# Reading a Helical Site One Mutation at a Time

The most distinctive residue of this site is a cysteine, small and only mildly polar, on a helix lined with greasy side chains. It belongs to a LAGLIDADG homing endonuclease domain-containing protein from Agaricaceae, a relative of enzymes that cut DNA at specific sequences. The target chain reads: MEHTKTELFNFADSARNKNSPNPSINLGVPPFTHEFPCVPKDVWRYLGIMFDRNLTFRDHVKFYSTKSVSAVRCMKSLGNSNRGLTPKQKRLLYISCIQPIATFGLCCWYKPGTRAFKSNIKMLRLTHNQGARWITGAF

That cysteine is C97. Around it lie the target's leucines L85, L92 and L93, along with I95 and S96. Farther out come the positively charged K88, R91 and R125, then H128 and the aromatic Y110. A binder here had to suit both oil and charge.

The binder was a 66-residue miniprotein, a loop followed by helices, and it started as: PPPYPEFITSLEDMREATALIRRLMGDGPDVKFMLIALYLETAARNPDDREEYLADAQRLADEINQ

Structure prediction before any mutation:
């Protein structure tokens, strides 16, 4: 399934046949089956993953890291909801609701030792730092 | 550099997270789909309780189909 859908994105030579995340949960509509006028010519979307020409995934990681930091800010602004939550409960919400946003597509961009990975992991750290402050109440 | 992502490692914690999420975010199909995904990921990482995680995920799927 994924392999036949990705041949239209064959502008990079990276391996895509790892058999990505569990397909029984997420049956997304392929984004390349229609014209996507909002996609920059160096970035393409498939099943919510943003592929760039060099397969660095910098645009993908930046987009989802920014989304996840916004999610942390939303959680922090819910005053009444936060007043009844223990640090353990906040940690469970972070792991369940926020971390998956920041790490979406991790199997595609988790390539330790590359320069792109060093940059991408720094973006994940921003989410982690915001989450940790919320969880501990970093008063 | 930051540590690797944290994971829920016990059935009890997954069920507590589920209860919190349903209470705070509601009981709509989109919330239930998210919880199913979390249960399946947690099952893959915690084989000792895999069948119970899958059973919980199936119950959520059954609720969506009502």
């Amino acid at each position: 399934m994924e392999h036949t859908k990705t041949e239209l994105f064959n502008f990079a030579d990276s391996a895509r046949n790892k058999n990505s995340p569990n397909p029984s949960i997420n049956l997304g509509v392929p984004p390349f089956t229609h014209e996507f006028p909002c996609v920059p010519k160096d970035v393409w979307r498939y099943l919510g993953i943003m592929f760039d020409r060099n397969l660095t995934f910098r645009d993908h990681v930046k987009f989802y890291s920014t989304k996840s930091v916004s999610a942390v800010r939303c959680m922090k602004s819910l005053g009444n909801s936060n007043r009844g939550l223990t640090p353990k409960q906040k940690r469970l919400l972070y792991i369940s609701c926020i971390q998956p946003i920041a790490t979406f597509g991790l199997c595609c961009w988790y390539k330790p030792g590359t320069r792109a990975f060093k940059s991408n992991i720094k973006m994940l750290r921003l989410t982690h730092n915001q989450g940790a402050r919320w969880i501990t109440g970093a008063f | 550099p930051p540590p690797y992502p944290e994971f829920i490692t016990s059935l009890e914690d997954m069920r507590e997270a589920t209860a919190l999420i349903r209470r705070l975010m509601g009981d709509g199909p989109d919330v239930k789909f998210m919880l199913i995904a979390l249960y399946l990921e947690t099952a893959a990482r915690n084989p000792d309780d895999r069948e119970e995680y899958l059973a919980d995920a199936q119950r959520l799927a059954d609720e969506i189909n009502q």

All that follows, shapes and outcomes alike, came out of a prediction model; nothing was confirmed at the bench. The starting design had no pose that could be trusted, so its contacts could not be read. Each step was compared with the current lead, the best design up to that moment.

## Step 1: F7T

Here F7T was examined, trading a large aromatic for a small polar residue in the binder's opening loop. Binding to the target was predicted to be unaffected by it. Neither version gave a trustworthy placement for residue 7, so the contacts could not say why the loss of so much side chain went unnoticed. The current lead kept F7.

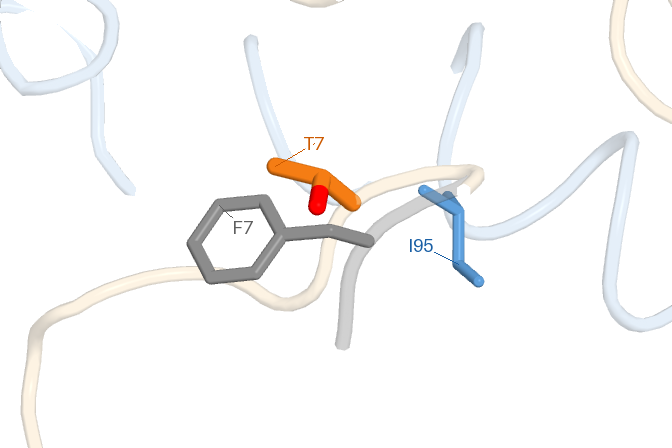
Close-up of F7T near the target's I95, with the old side chain in gray, the new one in orange, the target in blue, and the old binder laid onto the new pose. Only one of the repeated predictions is pictured each time, with dashes for its possible hydrogen bonds; the text counts only contacts that most of the models share.

## Step 2: A17K and I21R

Taken together, A17K and I21R put two long, positively charged side chains on the binder's first helix. The double variant was predicted to bind the target less tightly than the current lead. No reliable contacts were available before or after. Added positive charge may have suited a site already rich in lysine and arginine poorly, but the pair could not be separated. Neither mutation was kept.

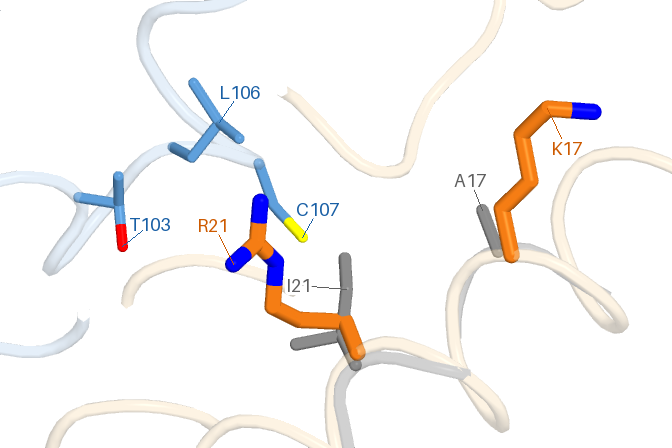
Close-up of I21R and A17K, with the target's T103, L106 and C107 drawn and the old binder laid onto the new pose.

## Step 3: P3L

P3L replaced a rigid proline in the opening loop with a flexible, greasy leucine. It yielded a binder that, compared to the current lead, was predicted to grip the target just as firmly. With no dependable pose for either residue, the structure offered no explanation. P3 stayed.

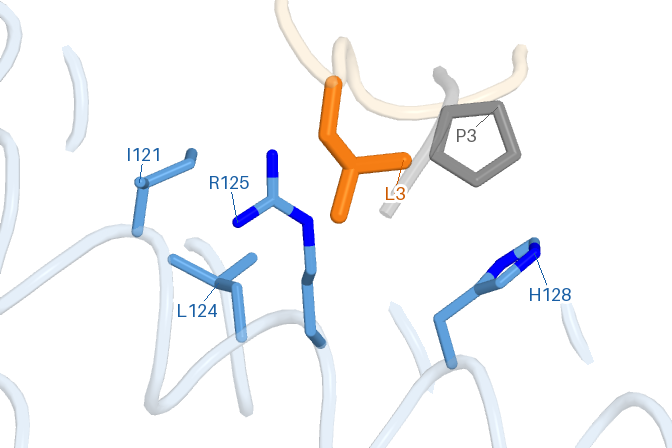
Close-up of P3L beside the target's I121, L124, R125 and H128.

## Step 4: D13F and L38F

Here D13F and L38F were examined together, one swapping an acid for an aromatic on helix 1, the other enlarging a leucine on helix 2. Binding to the target was predicted to be diminished by the pair. The contacts were again unreadable. Losing a negative charge that could have faced the target's basic residues is one possible reason, though the blame could not be divided. The current lead was unchanged.

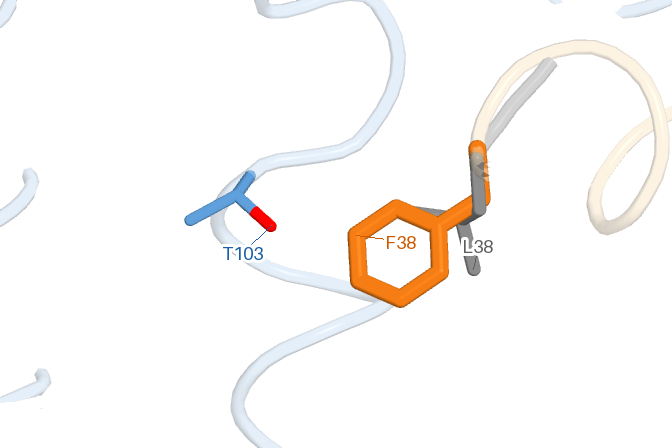
Close-up of L38F near the target's T103, with the old binder laid onto the new pose.

## Step 5: M25I

Taken alone, the M25I variant, with a stiffer, branched side chain on helix 1, was predicted to bind the target more tightly than the current lead. M25 had offered no readable contact, whereas I25 was modelled against the target's L8. Two greasy side chains meeting away from water probably helped. M25I was carried forward, and from here the lead had contacts that could be read.

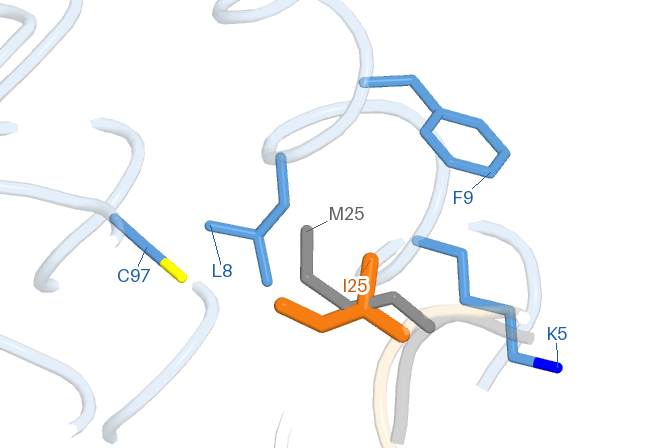
Close-up of M25I, with the target's K5, L8, F9 and C97 drawn and the old binder laid onto the new pose.

## Step 6: I21W and L24D

I21W and L24D changed two helix 1 positions at once, one to a bulky aromatic and the other to an acid. They yielded a binder that, compared to the current lead, was predicted to grip the target far less firmly. Before the change, I21 had rested against the target's C97 and L24 against its L85. Afterward, neither new residue had a trustworthy position. A charge in place of a leucine that touched a leucine was likely costly, but the tryptophan may have contributed too. Both were dropped.

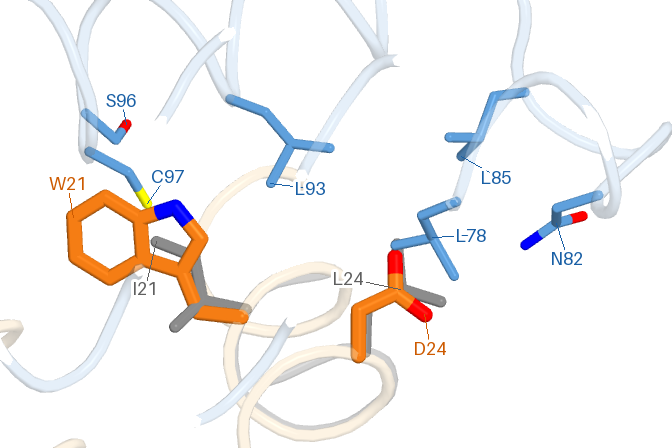
Close-up of I21W and L24D, with the target's L78, N82, L85, L93, S96 and C97 drawn and the variant laid onto the earlier pose.

## Step 7: R23Y

Here R23Y was examined, exchanging a charged side chain on helix 1 for an aromatic one. Binding to the target was predicted to be diminished by it. R23 had made only faint contact with the target's L85, and Y23 had no dependable placement. So slight a contact did not account for the drop, and the cause stayed open. R23 remained.

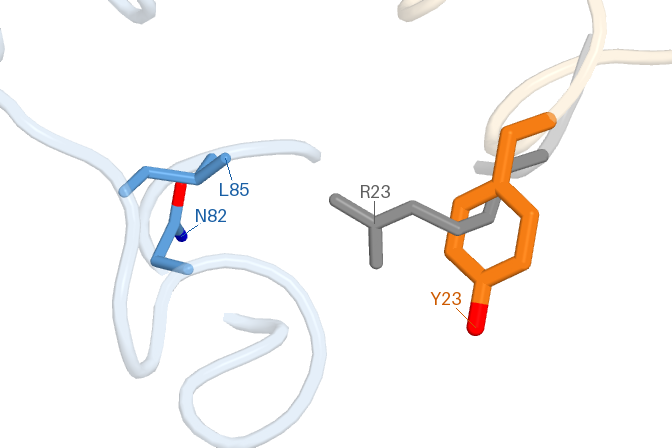
Close-up of R23Y near the target's N82 and L85.

## Step 8: P1M

Taken alone, the P1M variant, altered at the first residue of the opening loop, was predicted to bind the target as tightly as the current lead. P1 had lightly met the target's R125; M1 made a hydrogen bond to R125 through its own backbone, and the pose shifted. The new bond apparently brought no net advantage. P1 was retained.

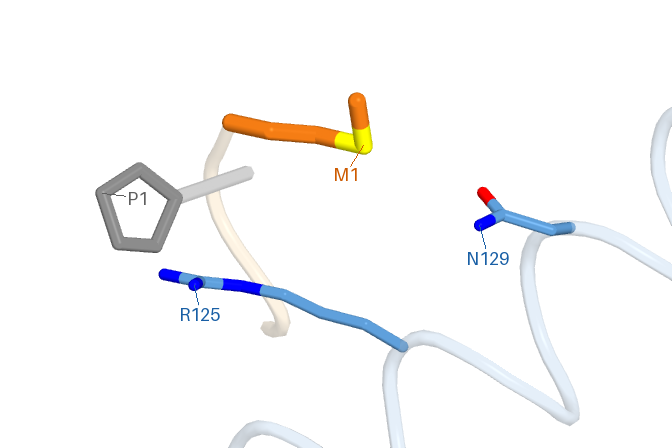
Close-up of P1M beside the target's R125 and N129.

## Step 9: P5I

P5I put a branched, greasy side chain in the opening loop where a proline had been. It yielded a binder that, compared to the current lead, was predicted to grip the target much more firmly. P5 had touched only the target's Q99. I5 kept that contact and added T103, L106 and L124. As the pose moved, the binder's P2 also met Y110 and its Y4 met R125. The wider greasy contact probably drove much of the gain, with the shifted neighbors perhaps helping. P5I was carried forward.

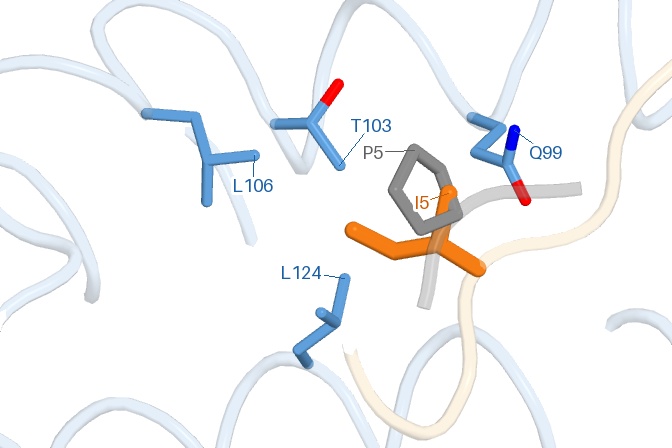
Close-up of P5I among the target's Q99, T103, L106 and L124.

## Step 10: I5S

Here I5S was examined, putting a small polar serine at that same loop position. Binding to the target was predicted to be greatly diminished by it. I5 had been lodged against Q99, T103, L106 and L124 of the target; S5 kept only a light touch on Q99 and T103. Serine was probably too short and too polar to replace the lost greasy contact with the two leucines. I5 stayed in the lead.

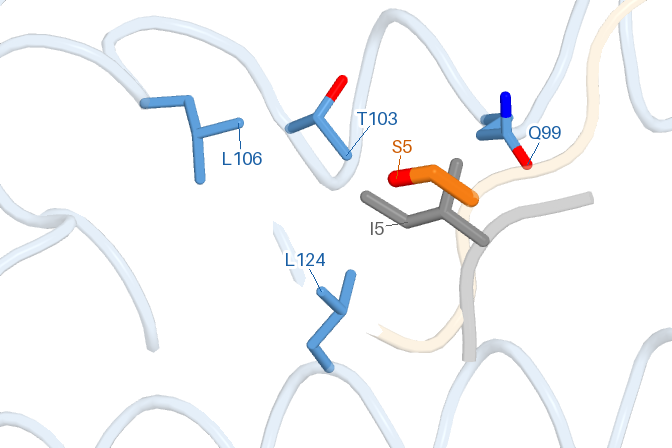
Close-up of I5S among the target's Q99, T103, L106 and L124.

## Step 11: E52D

Taken alone, the E52D variant, which shortened an acid on helix 3 without changing its charge, was predicted to bind the target as tightly as the current lead. Neither residue had a lasting contact with the target, which fits the lack of any effect. E52 was kept.

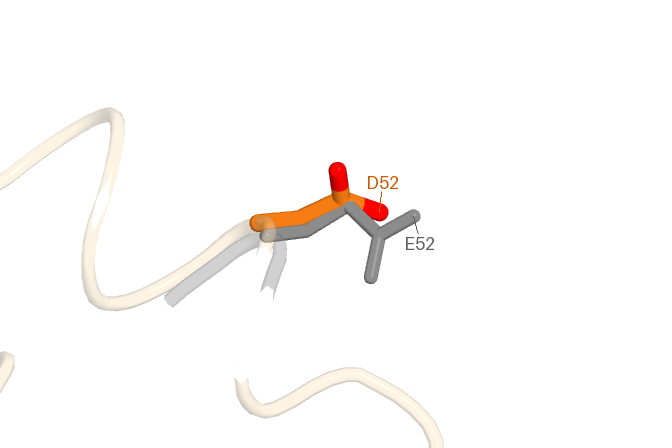
Close-up of E52D on the binder, with no target residue close enough to be drawn.

## Step 12: L38N

L38N swapped a greasy side chain on helix 2 for a polar one. It yielded a binder that, compared to the current lead, was predicted to grip the target just as firmly. L38 had leaned on the target's S96; the side chain of N38 instead formed a hydrogen bond to the backbone of S96. Elsewhere, the binder's F7 gained a backbone hydrogen bond to R91 and M34 met C97, while E16 lost its hydrogen bond to Q89. These gains and losses may have roughly balanced. L38 remained.

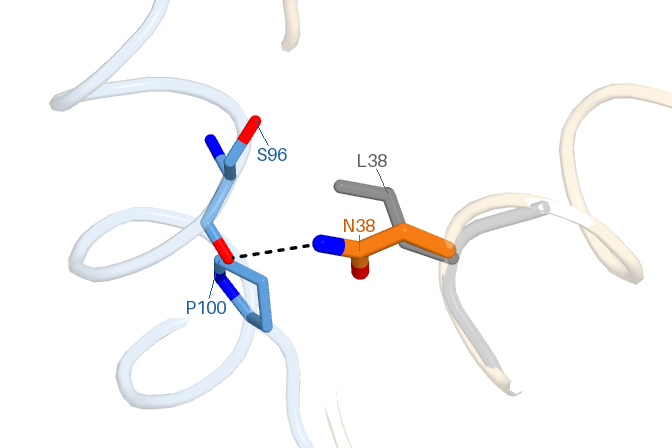
Close-up of L38N beside the target's S96 and P100, with the old binder laid onto the new pose.

## Step 13: P2L

Here P2L was examined, replacing another proline of the opening loop with leucine. Binding to the target was predicted to be unaffected by it. Both residues sat against the target's Y110, and either is nonpolar enough to do so. The pose shifted, and the binder's Y4 lost I121 while I5 lost L106, yet the prediction did not fall. P2 was retained.

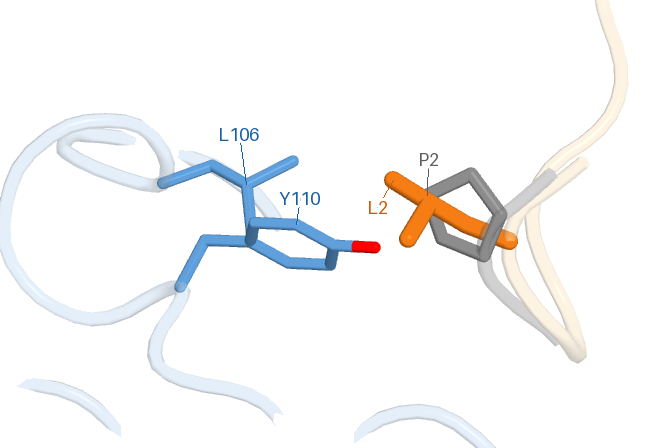
Close-up of P2L beside the target's L106 and Y110, with the old binder laid onto the new pose.

## Step 14: Y4H and I21D

Taken together, Y4H in the opening loop and I21D on helix 1 gave a variant predicted to bind the target far less tightly than the current lead. Y4 had spread across I121, L124, R125 and H128 of the target, and I21 had sat against C97. Neither replacement had a reliable placement. An acid in a greasy spot and a smaller, more polar ring were both plausible causes, and this pair could not tell them apart. Neither was kept.

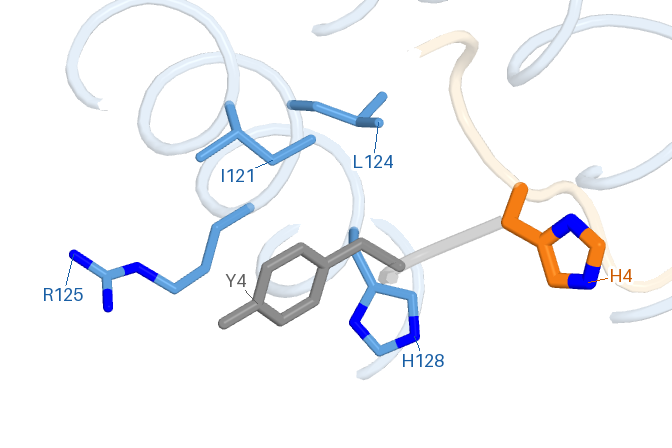
Close-up of Y4H among the target's I121, L124, R125 and H128, with the variant laid onto the earlier pose.

## Step 15: L38K

L38K returned to helix 2 with a long, positively charged side chain. It yielded a binder that, compared to the current lead, was predicted to grip the target just as firmly. Both L38 and K38 lay against the target's S96. Lysine's long carbon chain could plausibly stand in for leucine there. L38 stayed.

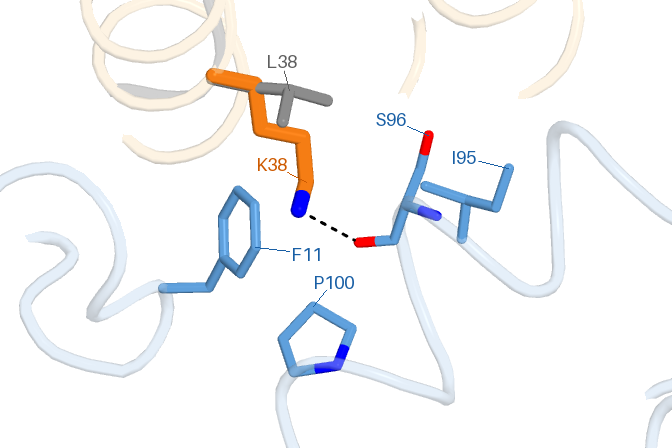
Close-up of L38K, with the target's F11, I95, S96 and P100 drawn and the old binder laid onto the new pose.

## Step 16: I21V and E51D

Here I21V and E51D were examined together: a slightly smaller greasy residue on helix 1 and a shorter acid on helix 3. Binding to the target was predicted to be enhanced by the pair. V21 touched L93, S96 and C97 only lightly, where I21 had pressed on C97, and residue 51 had no steady contact either way. The gains lay elsewhere: the binder's E6 hydrogen-bonded to H128, F7 made a backbone hydrogen bond to R91, and A17 met L92, though I5 lost L106. Those new contacts may explain the improvement, but neither mutation could claim it alone. Both were carried forward.

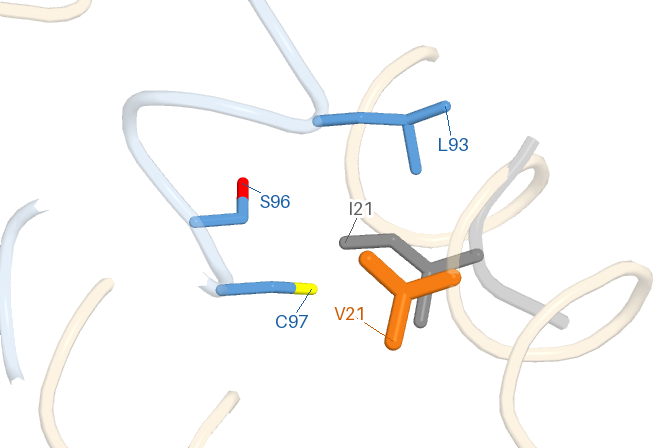
Close-up of I21V beside the target's L93, S96 and C97.

## Step 17: R59A

Taken alone, the R59A variant, which removed a long charged side chain from helix 3, was predicted to bind the target as tightly as the current lead. Neither R59 nor A59 had a steady contact with the target, in keeping with the result, although the pose shifted. R59 was kept.

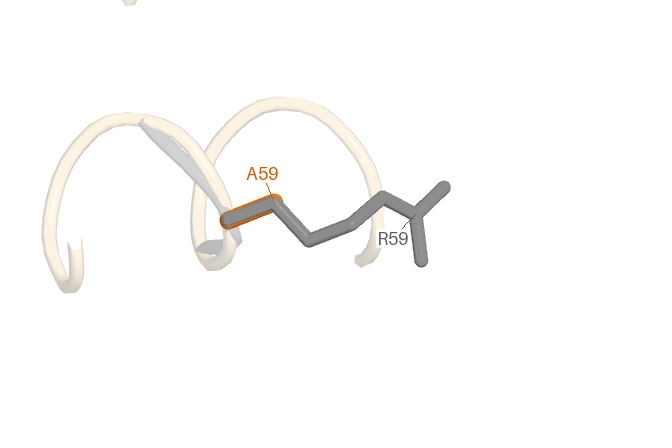
Close-up of R59A, with the old binder laid onto the new pose and no target residue close enough to be drawn.

## The design that led at the end

The overall best was the lead from step 16, carrying M25I, P5I, I21V and E51D. It was predicted to bind far better than the starting design, with a confidently modelled interface. Its sequence was: PPPYIEFITSLEDMREATALVRRLIGDGPDVKFMLIALYLETAARNPDDRDEYLADAQRLADEINQ

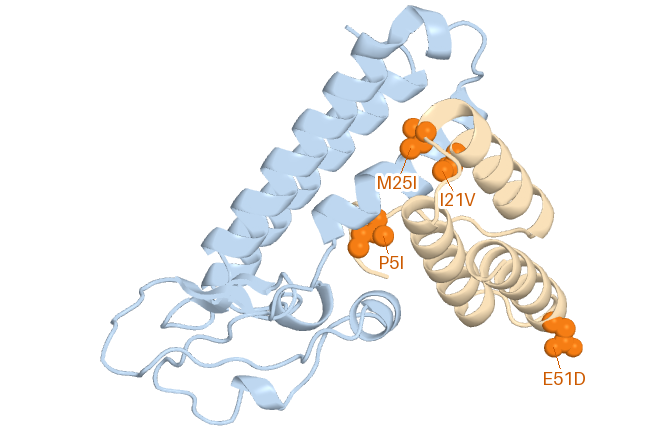
The whole final complex, with the target in pale blue, the binder in pale orange, and the side chains that differ from the start as orange spheres.

## What this target wants from a binder

The predictions favor a greasy opening loop. Position 5 gave the clearest lesson: isoleucine was far better than proline or serine, and in the final model it met the target's Q99, T103 and L124. Beside it, Y4 covered I121, L124, R125 and H128. An aromatic looks suitable there, though its only replacement, histidine, was tried alongside I21D. Positions 1, 2 and 3 accepted the single changes tried.

On helix 1, the predictions favor a modest greasy residue at position 21. Arginine, tryptophan and aspartate all appeared in weaker designs, but always with a second mutation. L20 and L24 met the target's leucines and are best kept greasy; L24D failed only in company, and L20 was never tested. Isoleucine was preferred to methionine at position 25, although its early contact with L8 was not among the main contacts of the final model.

Charge matters too. In the final model, the binder's E6 formed a salt bridge with R91, while D13 and E16 did so with K88. Keeping those acids seems prudent, though only D13 was changed, and not by itself. Position 38 on helix 2 was forgiving, with leucine, asparagine and lysine predicted equal; phenylalanine appeared only in a weaker pair. The helix 3 positions tested made no steady contact and offered little to gain by themselves.

What to avoid, then, is a small polar residue at position 5 and, more tentatively, charge or great bulk at position 21.